Researcher: A loop tyrosine, following two leucines and a proline, marks the site on our target, a nucleotidyltransferase domain-containing protein from Pseudomonadota.

The target is: MDTGLSPQVVEKILTEFRKFPQLETAILYGSRALGTYKAGSDIDLSFLGKDLNQELVWKVSEALDDTLLPYVFDLSLLETIDNPDLKDHITRVGVVFYQREQHGCQPLTTRHEDS

The starting 94-residue minibinder is: GRTFREAFQRALQDPDFKEVAREYAEVIEAPTPEEFNHIRFRLYRLFRRFKDELGLPDSEYERLERLARSNKPEDRAALLPIYEELREAVRAAQ

Folding the sequences together gives this model.
């Protein structure tokens, strides 16, 4: 999958995500998931996690801001999105950007859809 | 004082600064005013975080903050040459 993000940028982002055990899945959507991005396009991410709340998403946003990478991050909790067109967009074109490994003996087939 | 070019050359010896600055040089080569506006305050924060590595006087950081917070087009334009110096210093160090 071509997101327009270098492996070094991706690893910096993933390093921050790993600090938050409540963050289970991050789904990339928007132009970078569609392959229509420009160099300065936002990084649009929607998060999943049974113990994840808006306060934790805000802390993740602060951690990403502290990397000082030259990207604007648009972060949301998927479950709190009220706009049905946006939620449908994320479902149809979203790709798994990050998947936390928890009980690694169970969901082998779903992890192969990660990029 | 030290010029921005000299400050960037010095700060690029720090691996954390080098890694982040390289992304600026690779991602945003010729920004439109809109693209630069999105990153201008973040660029100021980058310079502030690495103040010790850059070694610029306090008055320069006060000026950079004023320029980064301003909505005036001429103040935004004043930051572009500084960004270009960073890009060139990064490319020279690769």
């Amino acid at each position: 999958m071509d997101t327009g993000l270098s492996p070094q940028v991706v690893e910096k982002i993933l390093t921050e995500f790993r600090k938050f055990p409540q963050l289970e899945t991050a789904i990339l959507y928007g132009s970078r998931a569609l392959g229509t991005y420009k160099a300065g396009s936002d990084i649009d991410l929607s998060f999943l996690g049974k113990d994840l709340n808006q306060e934790l998403v805000w802390k993740v946003s602060e951690a990403l801001d502290d990397t000082l990478l030259p990207y604007v991050f648009d972060l949301s909790l998927l479950e709190t999105i009220d706009n049905p067109d946006l939620k449908d967009h994320i479902t149809r074109v979203g790709v798994v950007f990050y998947q936390r490994e928890q009980h690694g003996c169970q969901p082998l087939t779903t992890r192969h859809e990660d990029s | 004082g030290r010029t921005f070019r000299e400050a960037f050359q010095r700060a690029l010896q720090d691996p954390d600064f080098k890694e982040v600055a390289r992304e600026y040089a690779e991602v945003i080569e010729a920004p439109t005013p809109e693209e630069f506006n999105h990153i201008r305050f973040r660029l100021y924060r980058l310079f502030r975080r690495f103040k010790d590595e850059l070694g610029l006087p306090d008055s320069e950081y006060e000026r950079l903050e004023r320029l980064a917070r301003s909505n005036k087009p001429e103040d935004r334009a004043a930051l572009l040459p500084i960004y270009e110096e960073l890009r060139e210093a990064v490319r020279a160090a690769q």

Modeller: All structures and binding outcomes here are computed, not measured.

Researcher: How do the binder substitutions Y24→L in helix 2 and R42→L in helix 3 affect the favourability of binding?

Modeller: It is predicted to fall, so the start remains the current lead. Neither design docks convincingly, so contacts cannot explain why.

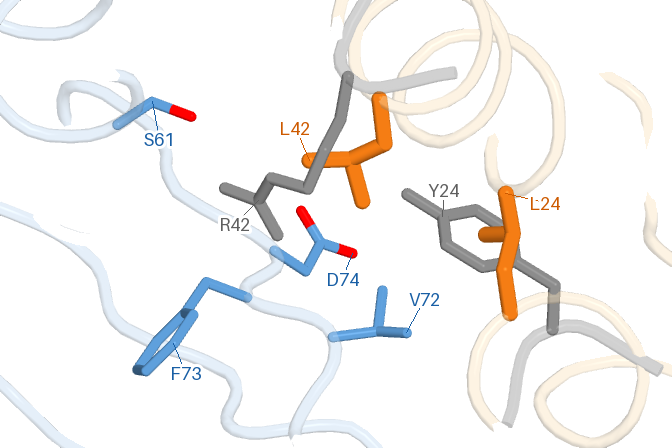
Y24→L and R42→L near target S61, V72, F73 and D74 (blue), with the old binder laid onto the new pose, old side chains gray and new ones orange. In every panel, a dashed line is a polar contact in that particular model; a bond that most other predictions lack is treated as absent in the text.

Researcher: What would you anticipate from Y24→W?

Modeller: A predicted improvement, making it the current lead. The binder now has a credible pose, with W24 against target P70 and hydrogen-bonded to the backbone of target L68. Tryptophan probably suits this loop by combining a broad ring with an NH donor.

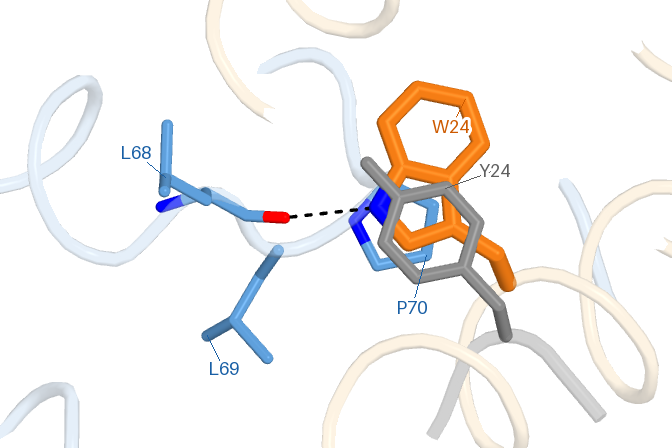
Y24→W with target L68, L69 and P70.

Researcher: Does R42→Y with R45→E, both in helix 3, sacrifice binding strength?

Modeller: Yes, predicted strength drops sharply, and both are discarded. The arginines touch target L68 and form salt bridges to D65, with R45 also reaching D66; the variant has no reliable pose. Glutamate may repel those acids, but the substitutions are not tested separately.

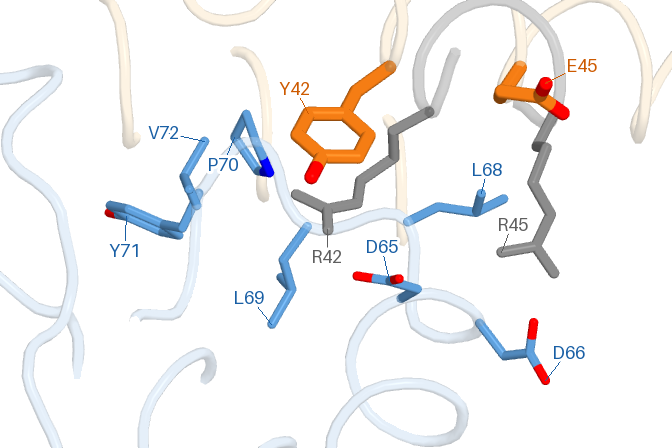
R42→Y and R45→E with target D65, D66, L68 and Y71.

Researcher: How does L46→F, in helix 3, affect recognition of the target?

Modeller: Predicted recognition is essentially the same, so leucine stays. It rests against target L68, which phenylalanine only grazes.

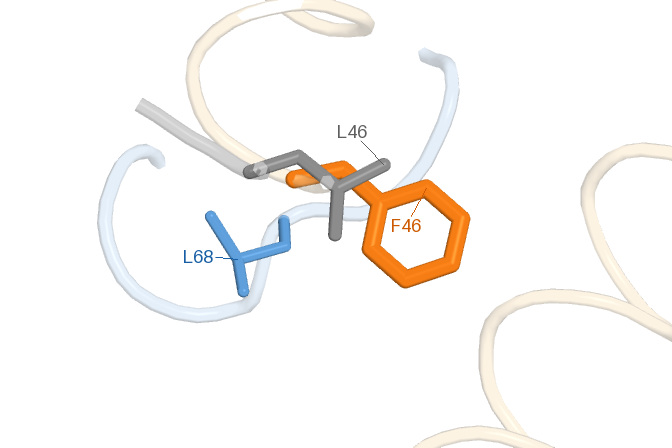
L46→F with target L68.

Researcher: Is binding more or less favourable with D16→N, in a loop, plus R42→N?

Modeller: It is predicted to be about equal, and neither is kept. Position 16 has no lasting target contact either way. N42 retains a hydrogen bond to target Y71's backbone but loses arginine's other contacts, and binder E23 lets go of target P70 and Y71. R42's salt bridge therefore looks dispensable.

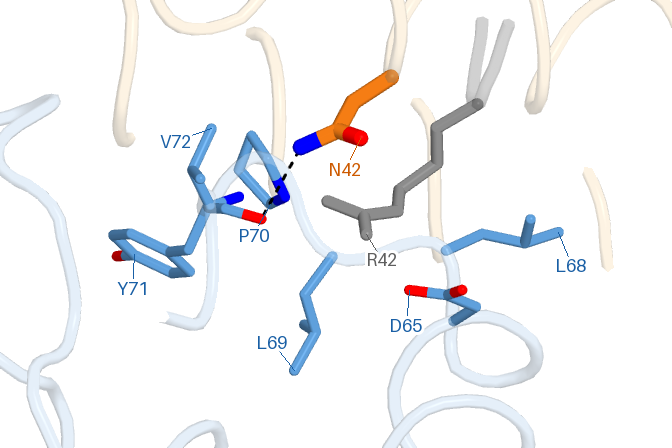
R42→N with target D65, L68, L69 and Y71.

Researcher: What should I expect from H38→S in helix 3?

Modeller: Better predicted binding, so it joins the current lead. Both side chains merely brush target V72, leaving the gain unexplained.

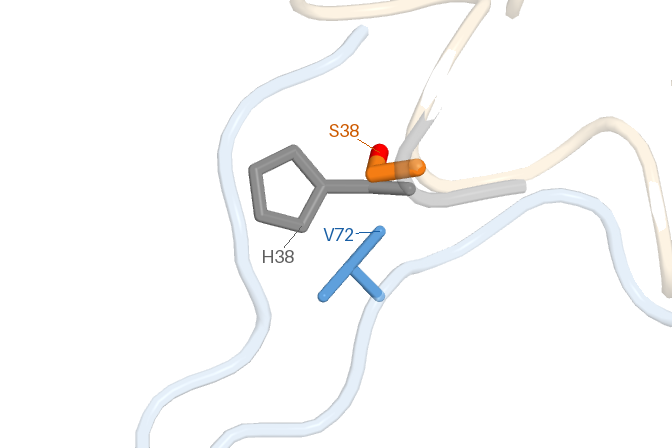
H38→S with target V72.

Researcher: Does R49→F, further along that helix, cost strength?

Modeller: Yes, modelled strength declines, and arginine stays. Either residue touches target L68, but binder E23 loses contact with target Y71, and binder I28 with target P70. The ring may shift how the binder sits.

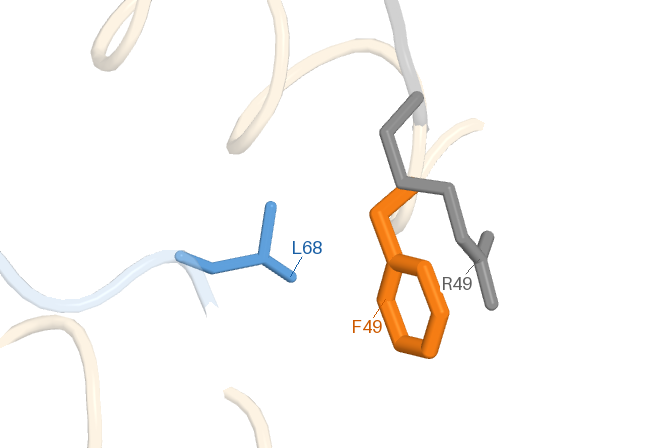
R49→F with target L68.

Researcher: What happens to recognition with P31→I, in a loop, and R42→T?

Modeller: It is predicted to improve, and both carry forward. I31 reaches target A39, where proline has no stable contact. T42 keeps target L68 but gives up the bonds to D65 and Y71. Binder E19 gains target K12, and binder I39 replaces I28 against target P70. Added nonpolar packing may help, though neither substitution can be credited alone.

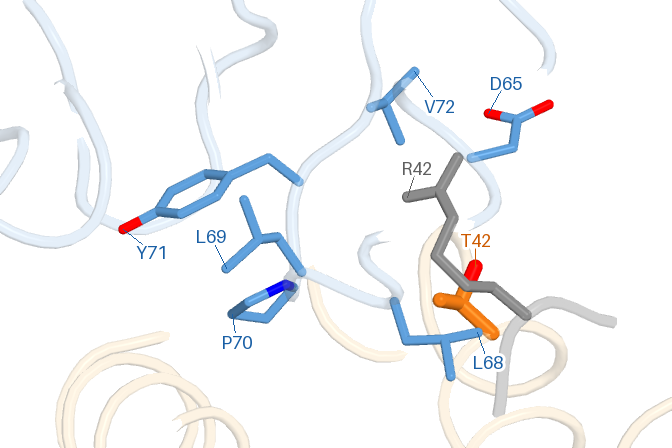
R42→T with target D65, L68, P70 and Y71.

Researcher: How does S38→L affect the thermodynamics of binding?

Modeller: Computed favourability hardly moves, so serine stays. Leucine also just skims target V72, apparently finding little to pack against.

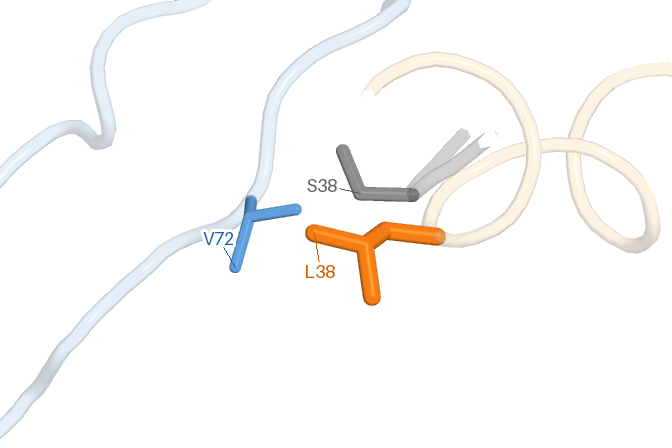
S38→L with target V72.

Researcher: What outcome would you expect for E35→T in helix 3?

Modeller: Essentially no predicted change, and E35 remains. Both residues lie against target G40. Binder W24 loses target L69, and binder R45 loses target D65 and L68, without evident cost.

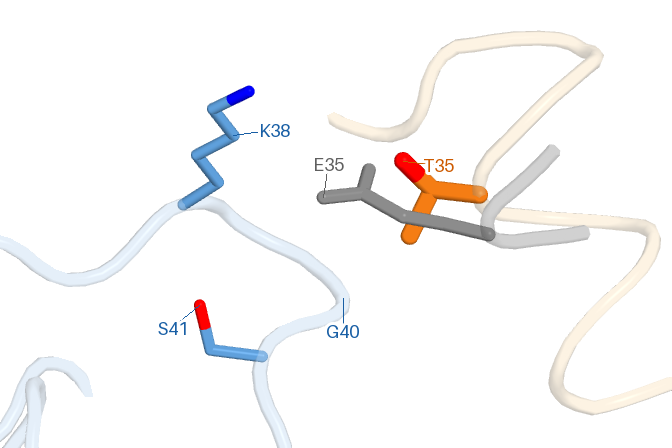
E35→T with target K38, G40 and S41.

Researcher: Does R49→L give up any strength?

Modeller: Yes, predicted binding weakens, so it is dropped. Leucine still meets target L68 but cannot make arginine's hydrogen bond to the D66 backbone. Together with the phenylalanine trial, this suggests that nonpolar contact alone is insufficient here.

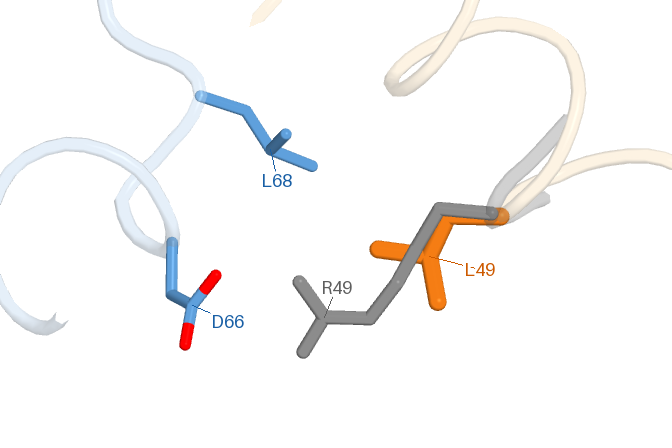
R49→L with target D66 and L68.

Researcher: Can you help me understand the effect of V20→I, in helix 2, on recognition?

Modeller: Modelled recognition improves, and this becomes the current lead. Valine scarcely reaches target T67 and L68, whereas isoleucine settles against L68. Its extra carbon probably closes a small gap.

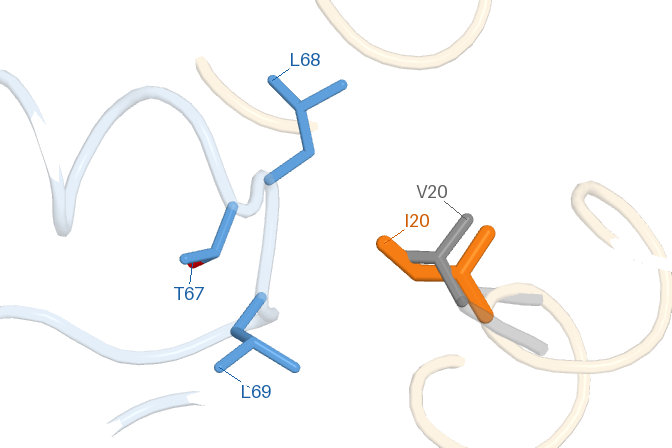
V20→I with target T67, L68 and L69.

Researcher: How favourable is binding with E23→V and W24→F, neighbours in helix 2?

Modeller: Far less favourable in the prediction, so neither is kept. V23 retains target V9 and P70 but loses the hydrogen bond to S6. F24 touches target L68 and P70, but loses L69 and cannot bond to L68's backbone. Binder I39 also leaves target Y71. Either missing hydrogen bond could contribute.

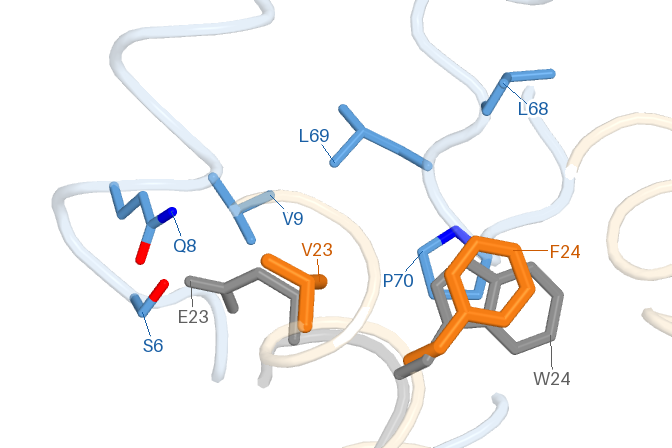
E23→V and W24→F with target S6, V9, L68, L69 and P70.

Researcher: What would you anticipate from E23→D?

Modeller: A predicted decline, leaving the current lead unchanged. The shorter acid trades target S6, V9 and P70 for L69 and a salt bridge to K12. Binder I31 gains target G40, but W24 loses target L69, and R45 loses target D65 and L68. Those last losses also accompany the neutral E35→T, so the trade at position 23 may matter more.

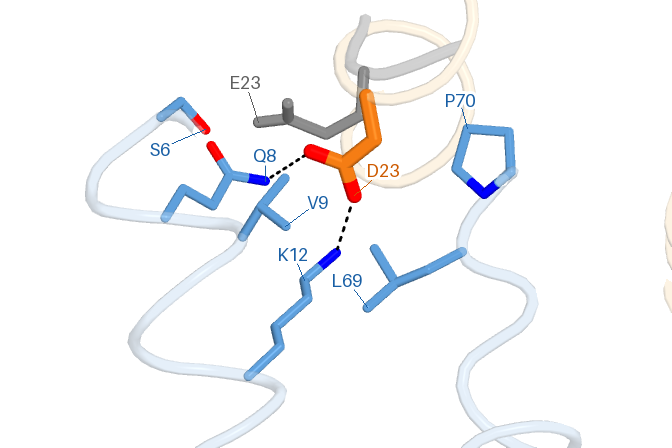
E23→D with target S6, V9, K12, L69 and P70.

Researcher: Is strength sacrificed by E19→S, in helix 2, with L46→F?

Modeller: No, predicted strength improves, and both are kept. Serine replaces the salt bridge to target K12 with a hydrogen bond, and F46 sits against target L68 as leucine does. Binder E23 gains target L69, while binder I31 loses target A39. L46→F alone is neutral in an earlier design, so the gain may come from serine or from phenylalanine's changed surroundings.

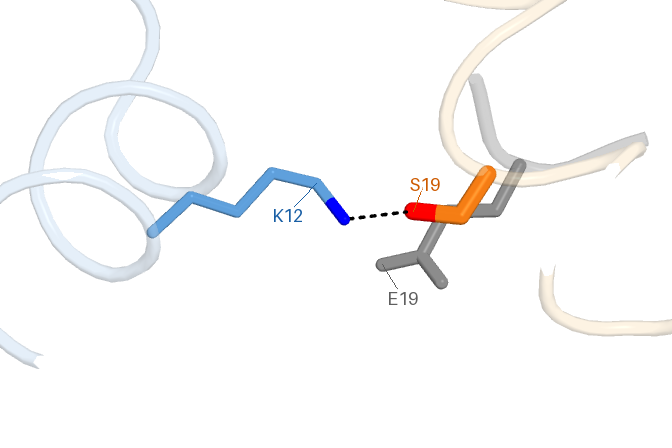
E19→S with target K12.

Researcher: How does recognition respond to W24→V?

Modeller: It is predicted to suffer badly, so tryptophan stays. Valine keeps only target P70, losing L69 and the backbone bond to L68. Binder E23 and F46 also lose target L69 and L68, respectively. A small side chain with no donor seems unable to anchor this loop.

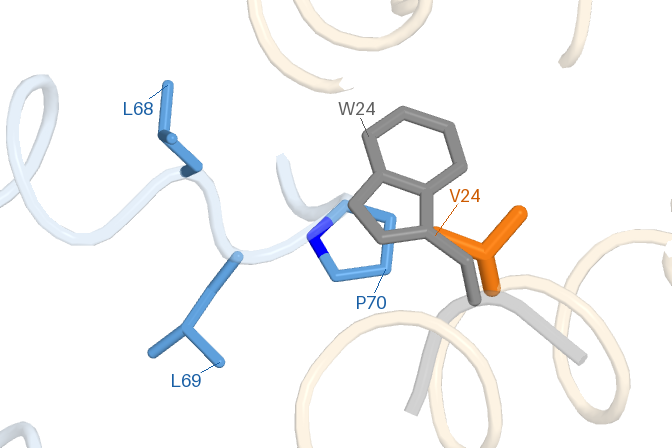
W24→V with target L68, L69 and P70.

Researcher: How is favourability affected by E23→D together with F50→I in helix 3?

Modeller: It rises in the prediction, and both enter the current lead. D23 gives up target S6 and P70, keeps V9 and L69, and forms a salt bridge to K12. Neither residue at position 50 holds a target contact. Binder I20 gains target L69 and I31 gains target A39 and G40, while W24 loses target L69 and I39 loses target P70 and Y71. Aspartate may fare better now that binder E19 no longer competes for K12, but F50→I could also be responsible.

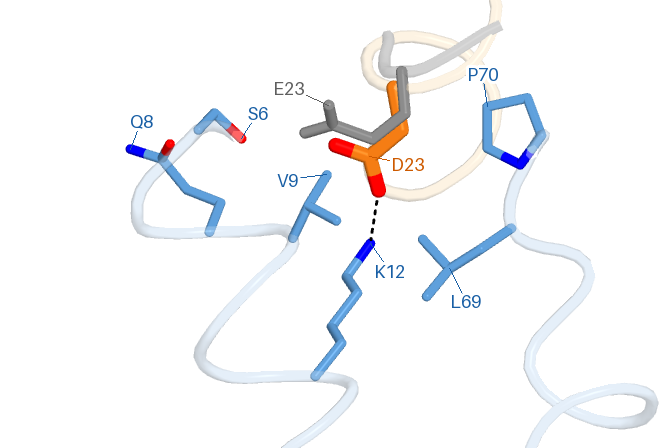
E23→D with target S6, V9, K12, L69 and P70.

Researcher: Which design is best overall?

Modeller: That last one, predicted to bind far better than the start, with a confidently modelled interface. It carries E19→S, V20→I, E23→D, Y24→W, P31→I, H38→S, R42→T, L46→F and F50→I.

Its sequence is: GRTFREAFQRALQDPDFKSIARDWAEVIEAITPEEFNSIRFTLYRFFRRIKDELGLPDSEYERLERLARSNKPEDRAALLPIYEELREAVRAAQ

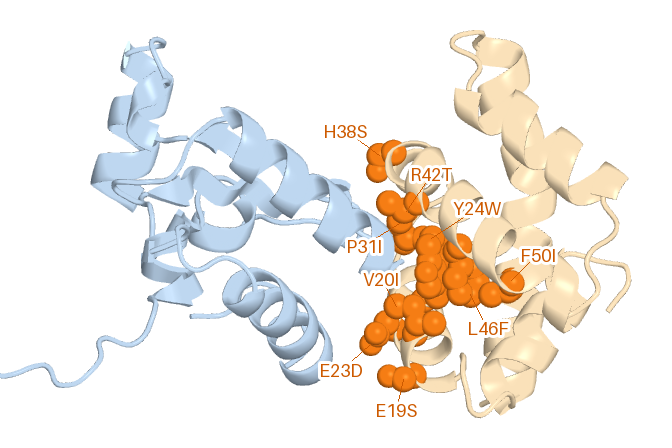
The final complex, with the target pale blue, the binder pale orange and side chains that differ from the start as orange spheres.

Researcher: What does this target want from a binder?

Modeller: The predictions favour nonpolar cover for the target loop from L68 to Y71, anchored by binder W24, whose ring meets P70 and donates a hydrogen bond to L68's backbone. Binder I20, F46 and R49 surround target L68, and V27 covers target P70 and Y71.

Around that core, they favour polar partners: binder S19 and D23 for target K12, and positively charged R45 for target D65. Binder I31, E35 and S38 meet the target loop from K38 to G40, though positions 35 and 38 tolerate some change.

They disfavour a small residue at binder position 24, leucine or phenylalanine at 49, and D23 introduced alone while E19 is present. The pairs to avoid are V23 with F24, Y42 with E45, and L24 with L42.